# Fitting a two-helix binder to a tetratricopeptide repeat protein

The target, a tetratricopeptide repeat protein from an uncultured Campylobacter species: MASAQSALGRYDEAIANFGSAIRHYELGGENVQKDLMSCYAGLGDMLYKMGDFGGAYVKHAVAFRICEEVFGADGVNLLRAKYYALMAGDLAGLGNKKGALQNYEKALKVVNKILEKSNDKHAKSLKAEVETKIKEL

The starting minibinder, 63 residues long: MKKKDDEEDIIKLDRLFRKYERKVVRILKNDGDDDDSDEKVEEIIEEIIRALREFLRKERRRK

Here is the predicted structure of the unmutated complex.
Amino acid sequence: MASAQSALGRYDEAIANFGSAIRHYELGGENVQKDLMSCYAGLGDMLYKMGDFGGAYVKHAVAFRICEEVFGADGVNLLRAKYYALMAGDLAGLGNKKGALQNYEKALKVVNKILEKSNDKHAKSLKAEVETKIKEL
Amino acid sequence: MKKKDDEEDIIKLDRLFRKYERKVVRILKNDGDDDDSDEKVEEIIEEIIRALREFLRKERRRK
């Protein structure tokens, strides 16, 4: 009970901080979109930790759509792969194993393309994490 | 006054998000792996993005 109430208080505080951050940035343009993306991703992470997998999924999906607007819908970048993996985790938390697998596979597709061109250690780490998560479905 | 109005707008936007979140959960849990479920969820996410864009448009016009 206390943990759930404390987590809700942290979420509401994060929303207020999000609103305050918007007022401090110039509205419009790429910088505002990147800040909004980061904020929604953070809110999704908090909701996931609280066990609110549906709320987490929606926040992560909004962040993903902003990522596509900023970096392009067909971009080969680590952040896109991370959002697929986050959304897959949210779907797994909801018991939607098929949707989780589909999103993990999309994350792997992007990560593998990155690794064709580089030895990016963060891409390797994400790949290992995603492969483990798939086995646990 | 303006600061208070901005805070109320952000809270209102988040309450709208939570409303849509409940719909998404219902779809993803109850419909299973139905292809219609994917389309319904995508439509809801698009509605949320439109609401966010409208909110940002209003903030620009206030400047």

The site is mostly helical. Target residues V58, A61 and V62 form a nonpolar center, bordered by the charged K59, R65 and E69. The target's Y57, L91 and L94 lie toward one end, and its I15, F18, Y25 and L36 toward the other.

All structures and binding effects here are computed, not measured. Each candidate is compared with the working design, the best so far.

## The center and its charged border

Do I48→V, I49→V, L52→F and F55→L improve binding, or are they a liability? Binder I49 rests against target V62 and R65, and L52 against Y40. I48 grazes target V58 and V62, and F55 grazes I22.

Prediction: A serious liability, with no reliable placement on the target. Trimming three nonpolar side chains while enlarging another may spoil the second helix's fit.

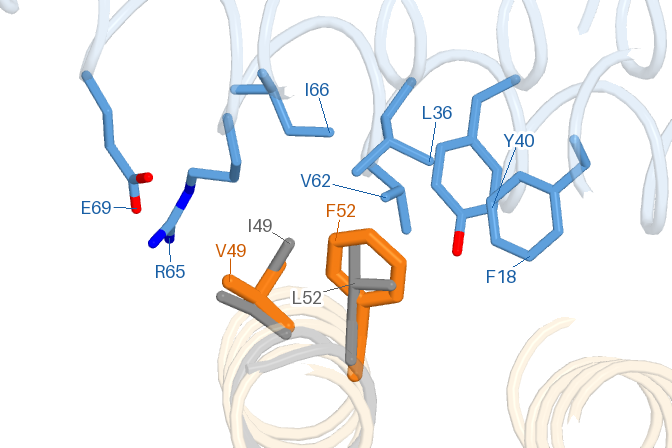
L52→F and I49→V near target Y40, V62 and R65, with old side chains gray, new ones orange and target residues blue. Throughout, dashed lines are the polar contacts of just the one model drawn; the discussion ignores those that don't recur across predictions.

Binder D14 contacts target Y11, I15 and K59, and F17 meets Y40 and K59. R18 and E46 form salt bridges to target D12 and R65. Is it true that D14→S, F17→V, R18→V and E46→D leave binding about equal?

Prediction: True, so the working design stays. S14 loses contact and V17 only brushes target K59, but V18 reaches Y11 and D46 still pairs with R65. The lost contacts seem dispensable or compensated.

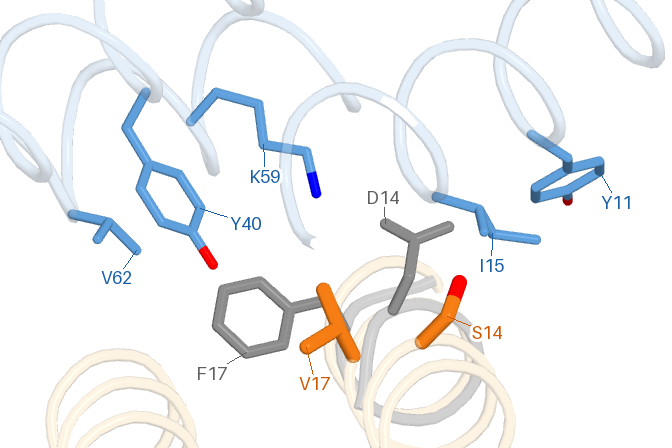
D14→S and F17→V beside target Y11, I15, Y40 and K59.

Could E42→K, L52→F and E59→Q cost the binder some grip? The original residues meet target R65, Y40 and L27, respectively.

Prediction: No, the grip holds about level, and nothing is carried forward. K42 and Q59 disengage, while F52 spans target L36 and Y40. Phenylalanine evidently fits here, so it is unlikely to explain the first candidate's loss alone.

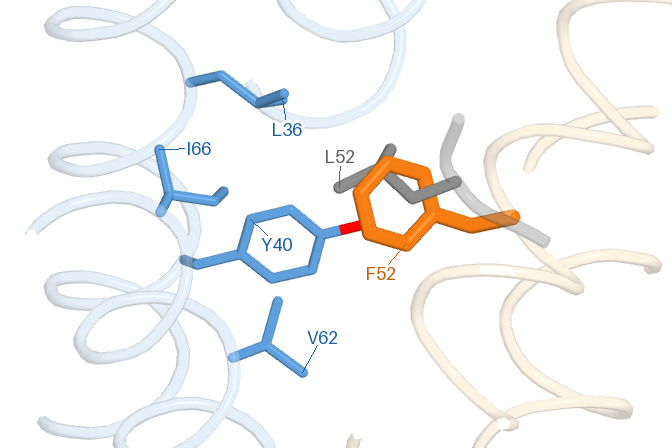
L52→F beside target L36 and Y40.

Do I10→W, D14→R, E46→Y and R53→S help or hurt? Binder I10 lies against target G19, while the other three form salt bridges to K59, R65 and E69.

Prediction: They hurt badly, leaving no trustworthy complex. Three charge pairs go at once, and R14 may repel target K59.

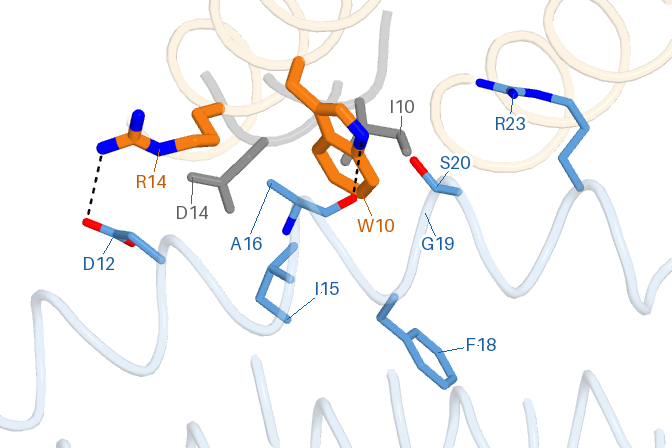
I10→W and D14→R near target D12, I15 and G19.

Binder F17 leans on target Y40 and K59, I48 skims V58 and V62, and R60 meets L27. True or false: F17→R, I48→S and R60→K bind about as well?

Prediction: False; binding is far weaker and the position uncertain. Polar side chains at 17 and 48 probably suit the nonpolar center poorly.

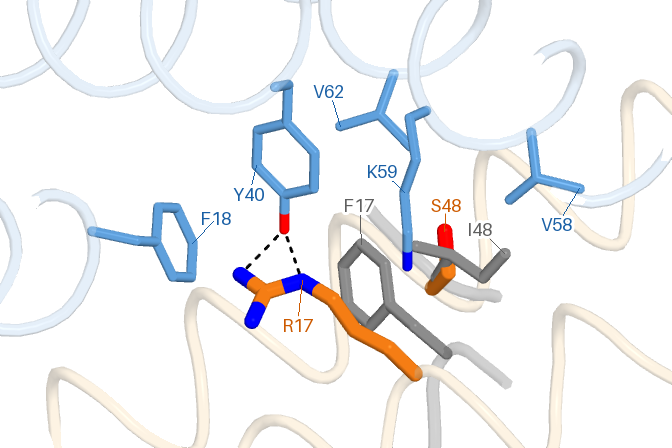
F17→R and I48→S near target Y40, V58, K59 and V62.

Could L13→R, F17→Y and I45→K loosen the hold? Binder L13 brushes target Y40, F17 meets Y40 and K59, and I45 covers V58, A61 and R65.

Prediction: Yes, drastically, and no convincing arrangement emerges. K45 is one suspect, bringing positive charge to a nonpolar patch beside target R65.

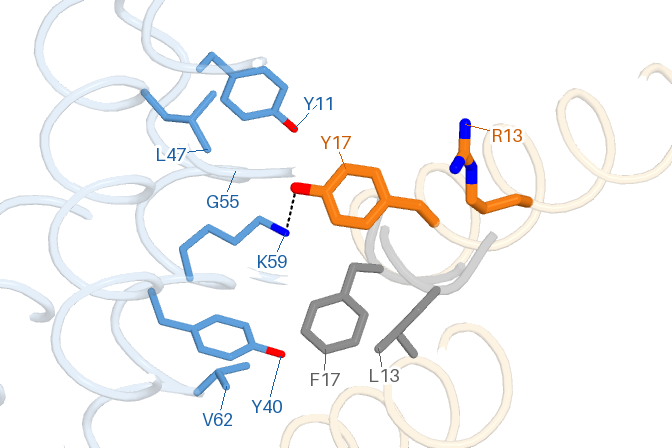
F17→Y and L13→R near target Y11, Y40 and K59.

Are R18→L, V41→L and R60→K an improvement or a liability? Binder R18 pairs with target D12, V41 grazes Y57, and R60 touches L27.

Prediction: A liability. L18 makes no lasting contact, L41 still only grazes target Y57, and K60 moves to E26. The lost D12 salt bridge is an incomplete explanation, since R18→V was tolerated.

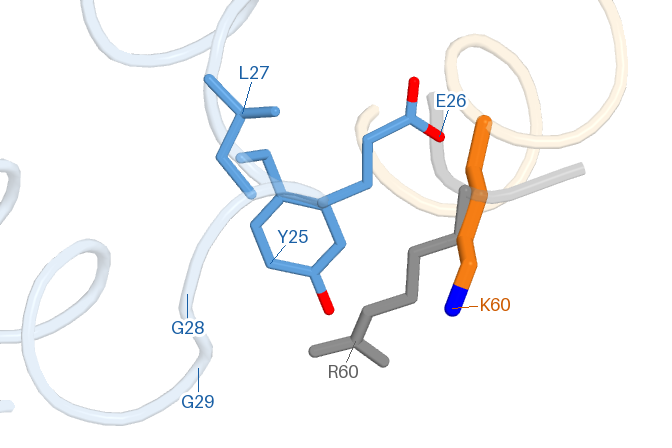
R60→K beside target Y25, E26 and L27.

Binder E7 has no regular partner, L28 nestles among target Y57, L91 and L94, I45 covers the center, and L52 meets Y40. Is binding unchanged by E7→D, L28→I, I45→F and L52→M?

Prediction: No, it is much weaker, without a dependable binding mode. Reshaping the well-packed 28 and 45 together may be too disruptive.

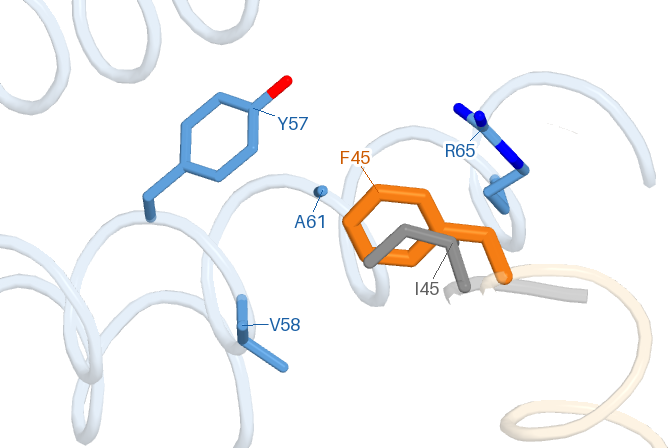
I45→F near target Y57, V58, A61 and R65.

## The surface around target F18, Y25 and L36

Could M1→L, R53→Y and R57→K cost some grip? Binder R53 forms a salt bridge with target E69, while M1 and R57 have no consistent partners.

Prediction: No, the grip tightens greatly, and this becomes the working design. Y53 hydrogen-bonds to target E69 and lays its ring against L36, K57 brushes Y25, and L1 stays free. The binder shifts, bringing its K3 to target D12 and I15. Tyrosine's mix of polar and nonpolar contact is a plausible cause, though it is not tested alone.

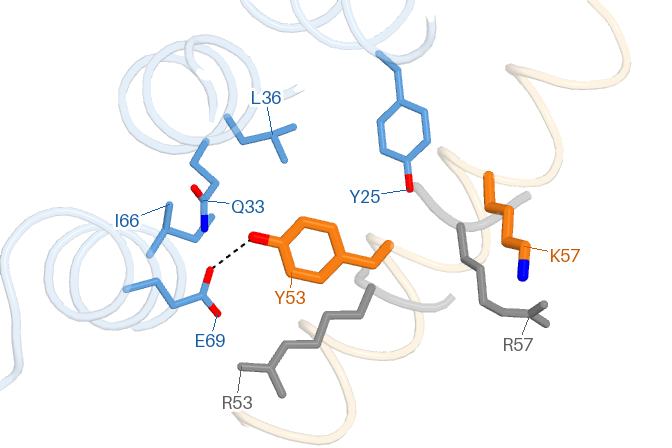
R53→Y and R57→K near target Y25, Q33, L36 and E69.

Do L13→F, V24→A, L56→F and R61→L help or hurt? Binder L13 now meets target F18, V24 meets Y57 and V58, and L56 sits among F18, I22, Y25 and L36. R61 is free.

Prediction: They hurt. F13 and A24 keep only glancing contacts, L61 stays free, and F56 trades target Y25 and L36 for I15 and G19. The larger rings may be what displaces the binder, whose K3 lets go.

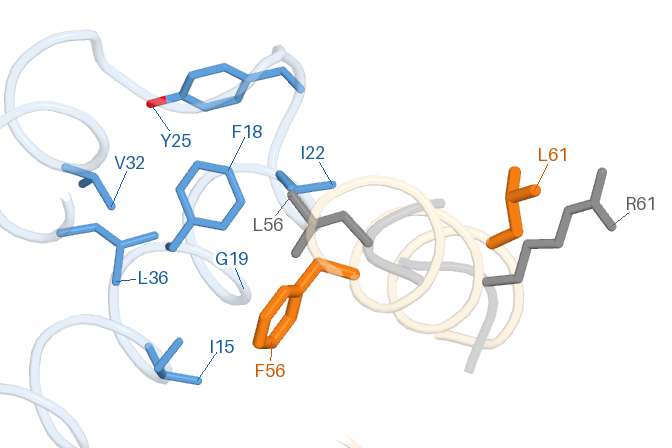
L56→F and R61→L, with target I15, F18, I22, Y25 and L36.

Binder F17 and V41 lightly touch target Y40 and Y57, while I45 presses against A61, V62 and R65. True or false: F17→M, V41→I and I45→Y bind about equally well?

Prediction: False; binding is far poorer, with no credible placement. A ring at 45 may be too large for the center.

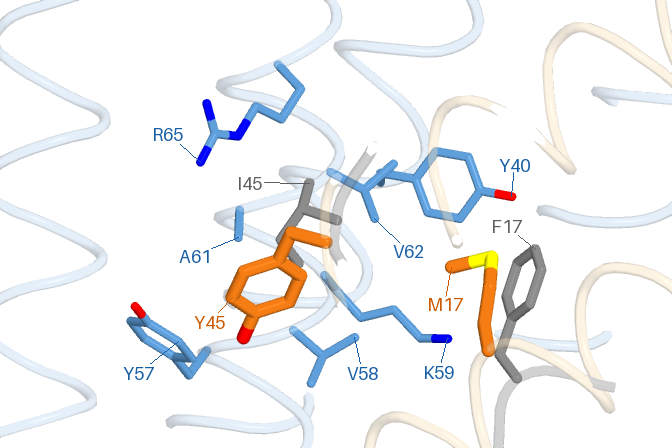
I45→Y and F17→M near target Y40, A61, V62 and R65.

Could K2→Y, F17→W and K57→F weaken the hold? The current residues just reach target R23, Y40 and Y25, respectively.

Prediction: Yes, sharply. W17 gains broad contact with target Y40, V58, K59 and V62, but Y2, F57 and binder K3 lose their partners. Extra bulk in the middle may pry other regions away.

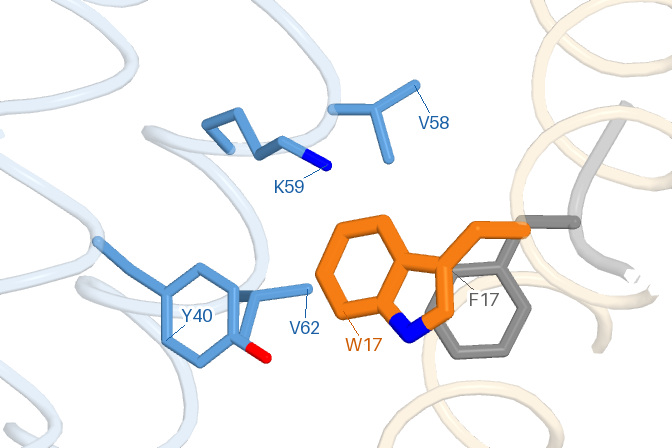
F17→W among target Y40, V58, K59 and V62.

Are K2→L, E46→K and R60→A a gain or a liability? Binder K2 skims target R23, E46 pairs with R65, and R60 lies along Y25 and E26.

Prediction: Neither, so the working design stands. L2 settles against target R23 and A60 keeps Y25. K46 puts like charge beside target R65, perhaps offset by a salt bridge from binder E42.

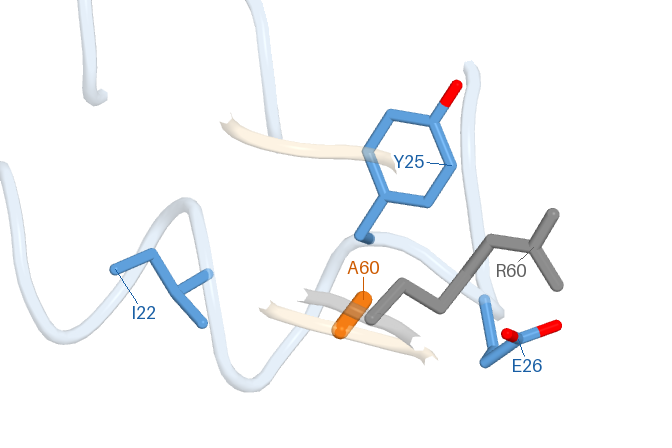
R60→A beside target I22, Y25 and E26.

Binder I10 contacts target I15, F18 and L43, while L13 and L56 also touch F18. Is it true that I10→R, L13→I and L56→I leave binding about the same?

Prediction: No, it weakens. R10 and I13 reach only target I15, and I56 merely skims I22 and L36. All three leave target F18, suggesting that covering this ring matters.

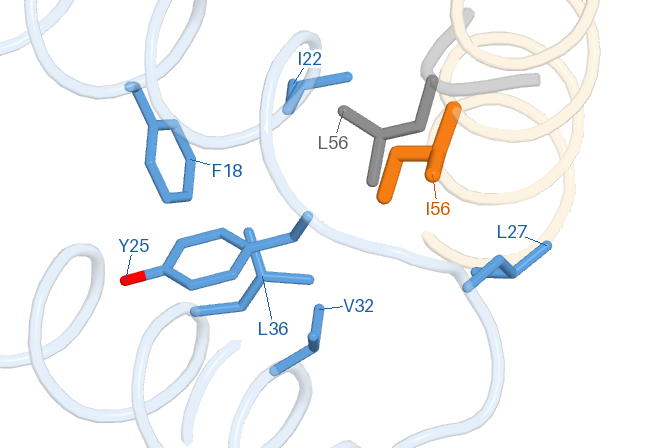
L56→I near target F18, I22, Y25 and L36.

## Across the length of the interface

Could L13→V, D14→Y, L28→I and I45→L cost some grip? Binder L13 meets target F18, D14 pairs with K59, and I45 covers the center. L28 sits among target Y57, L91 and L94, with a backbone hydrogen bond to N96.

Prediction: Yes, a great deal, and the binder's position becomes unclear. Leucine and isoleucine branch differently, so even these swaps may disturb close packing.

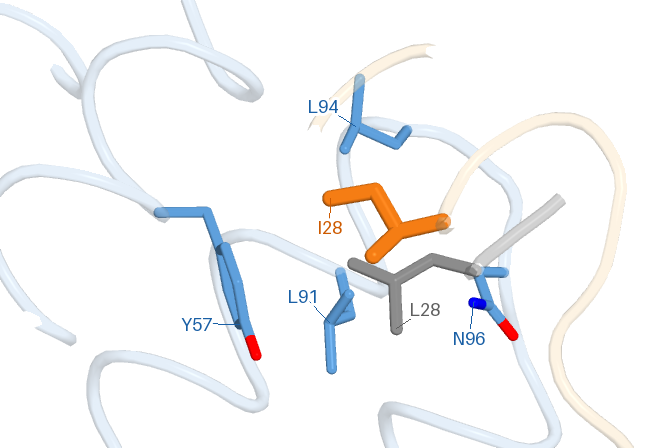
L28→I near target Y57, L91, L94 and N96.

Do D6→I, E42→M, L56→V and R60→A help or hurt? Binder D6 touches target G19 and pairs with R23, and E42 is now free. L56 meets target F18, I22, Y25 and L36, and R60 meets Y25 and E26.

Prediction: They help, and all four enter the working design. I6 covers target I15, F18 and G19, while M42 brushes Y57 and A61. V56 retains target F18, Y25 and L36, and A60 retains Y25. Nonpolar contact at 6 may outweigh the lost salt bridge, but its share is unknown.

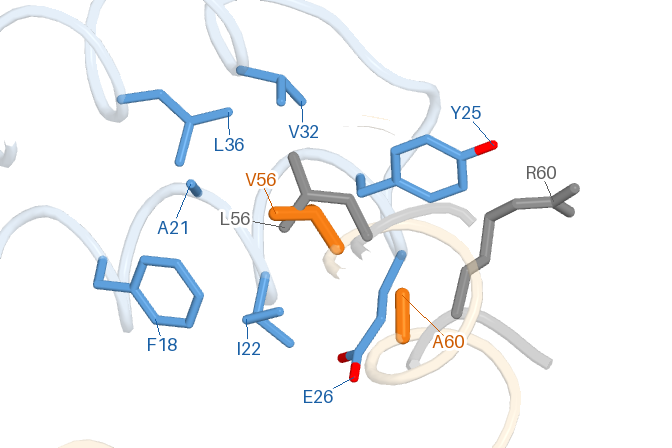
L56→V and R60→A near target F18, Y25, E26 and L36.

Binder E7 meets target Y11 and I15, I10 meets I15 and L43, V41 grazes Y57, and K57 rests on Y25. True or false: E7→W, I10→F, V41→M and K57→Y bind about as well?

Prediction: False; binding is much weaker. W7 keeps target I15, F10 spreads to Y11, F18 and C39, M41 engages Y57, and Y57 of the binder stays on target Y25. However, binder K3 and I6 leave target I15, possibly crowded out by the new rings.

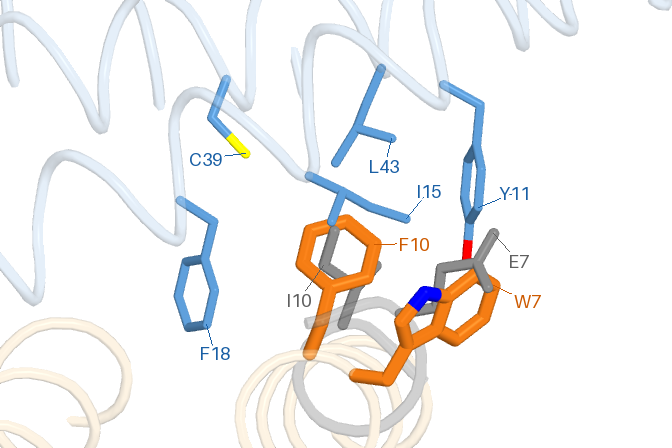
I10→F and E7→W among target Y11, I15, F18, C39 and L43.

## What this target wants

The best design combines M1→L, D6→I, E42→M, R53→Y, L56→V, R57→K and R60→A, and is predicted to bind far better than the start.

Its sequence: LKKKDIEEDIIKLDRLFRKYERKVVRILKNDGDDDDSDEKVMEIIEEIIRALYEFVKKEARRK

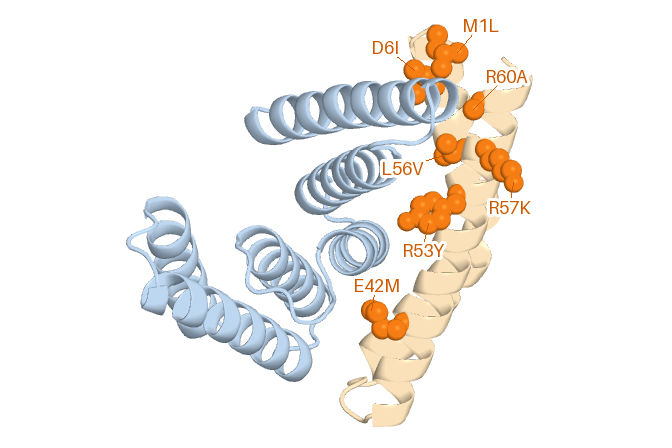
The final complex, with the target pale blue, the binder pale orange and substituted side chains as orange spheres.

The predictions favor aliphatic side chains along most of the interface. Binder I45 and I49 cover the center around target V62, L28 fits among Y57, L91 and L94, and I6, I10, L13 and V56 cover the I15 and F18 surface. Binder position 52 accepts leucine or phenylalanine, and alanine suffices at 60.

At the edges, they favor tyrosine at binder 53, touching target L36 and hydrogen-bonding to Q33 and E69. They also favor keeping binder K3 paired with target D12, a contact lost in several weaker candidates. The binder's salt bridges from 14 and 46 appear more negotiable.

Avoid extra bulk at binder 10 and 17, and be wary of replacing L13, L28 or I45. Every candidate making such a change has weaker predicted binding, though always with other substitutions alongside. A side chain that gains contacts can still belong to a poorer design if the rest of the binder loses its fit.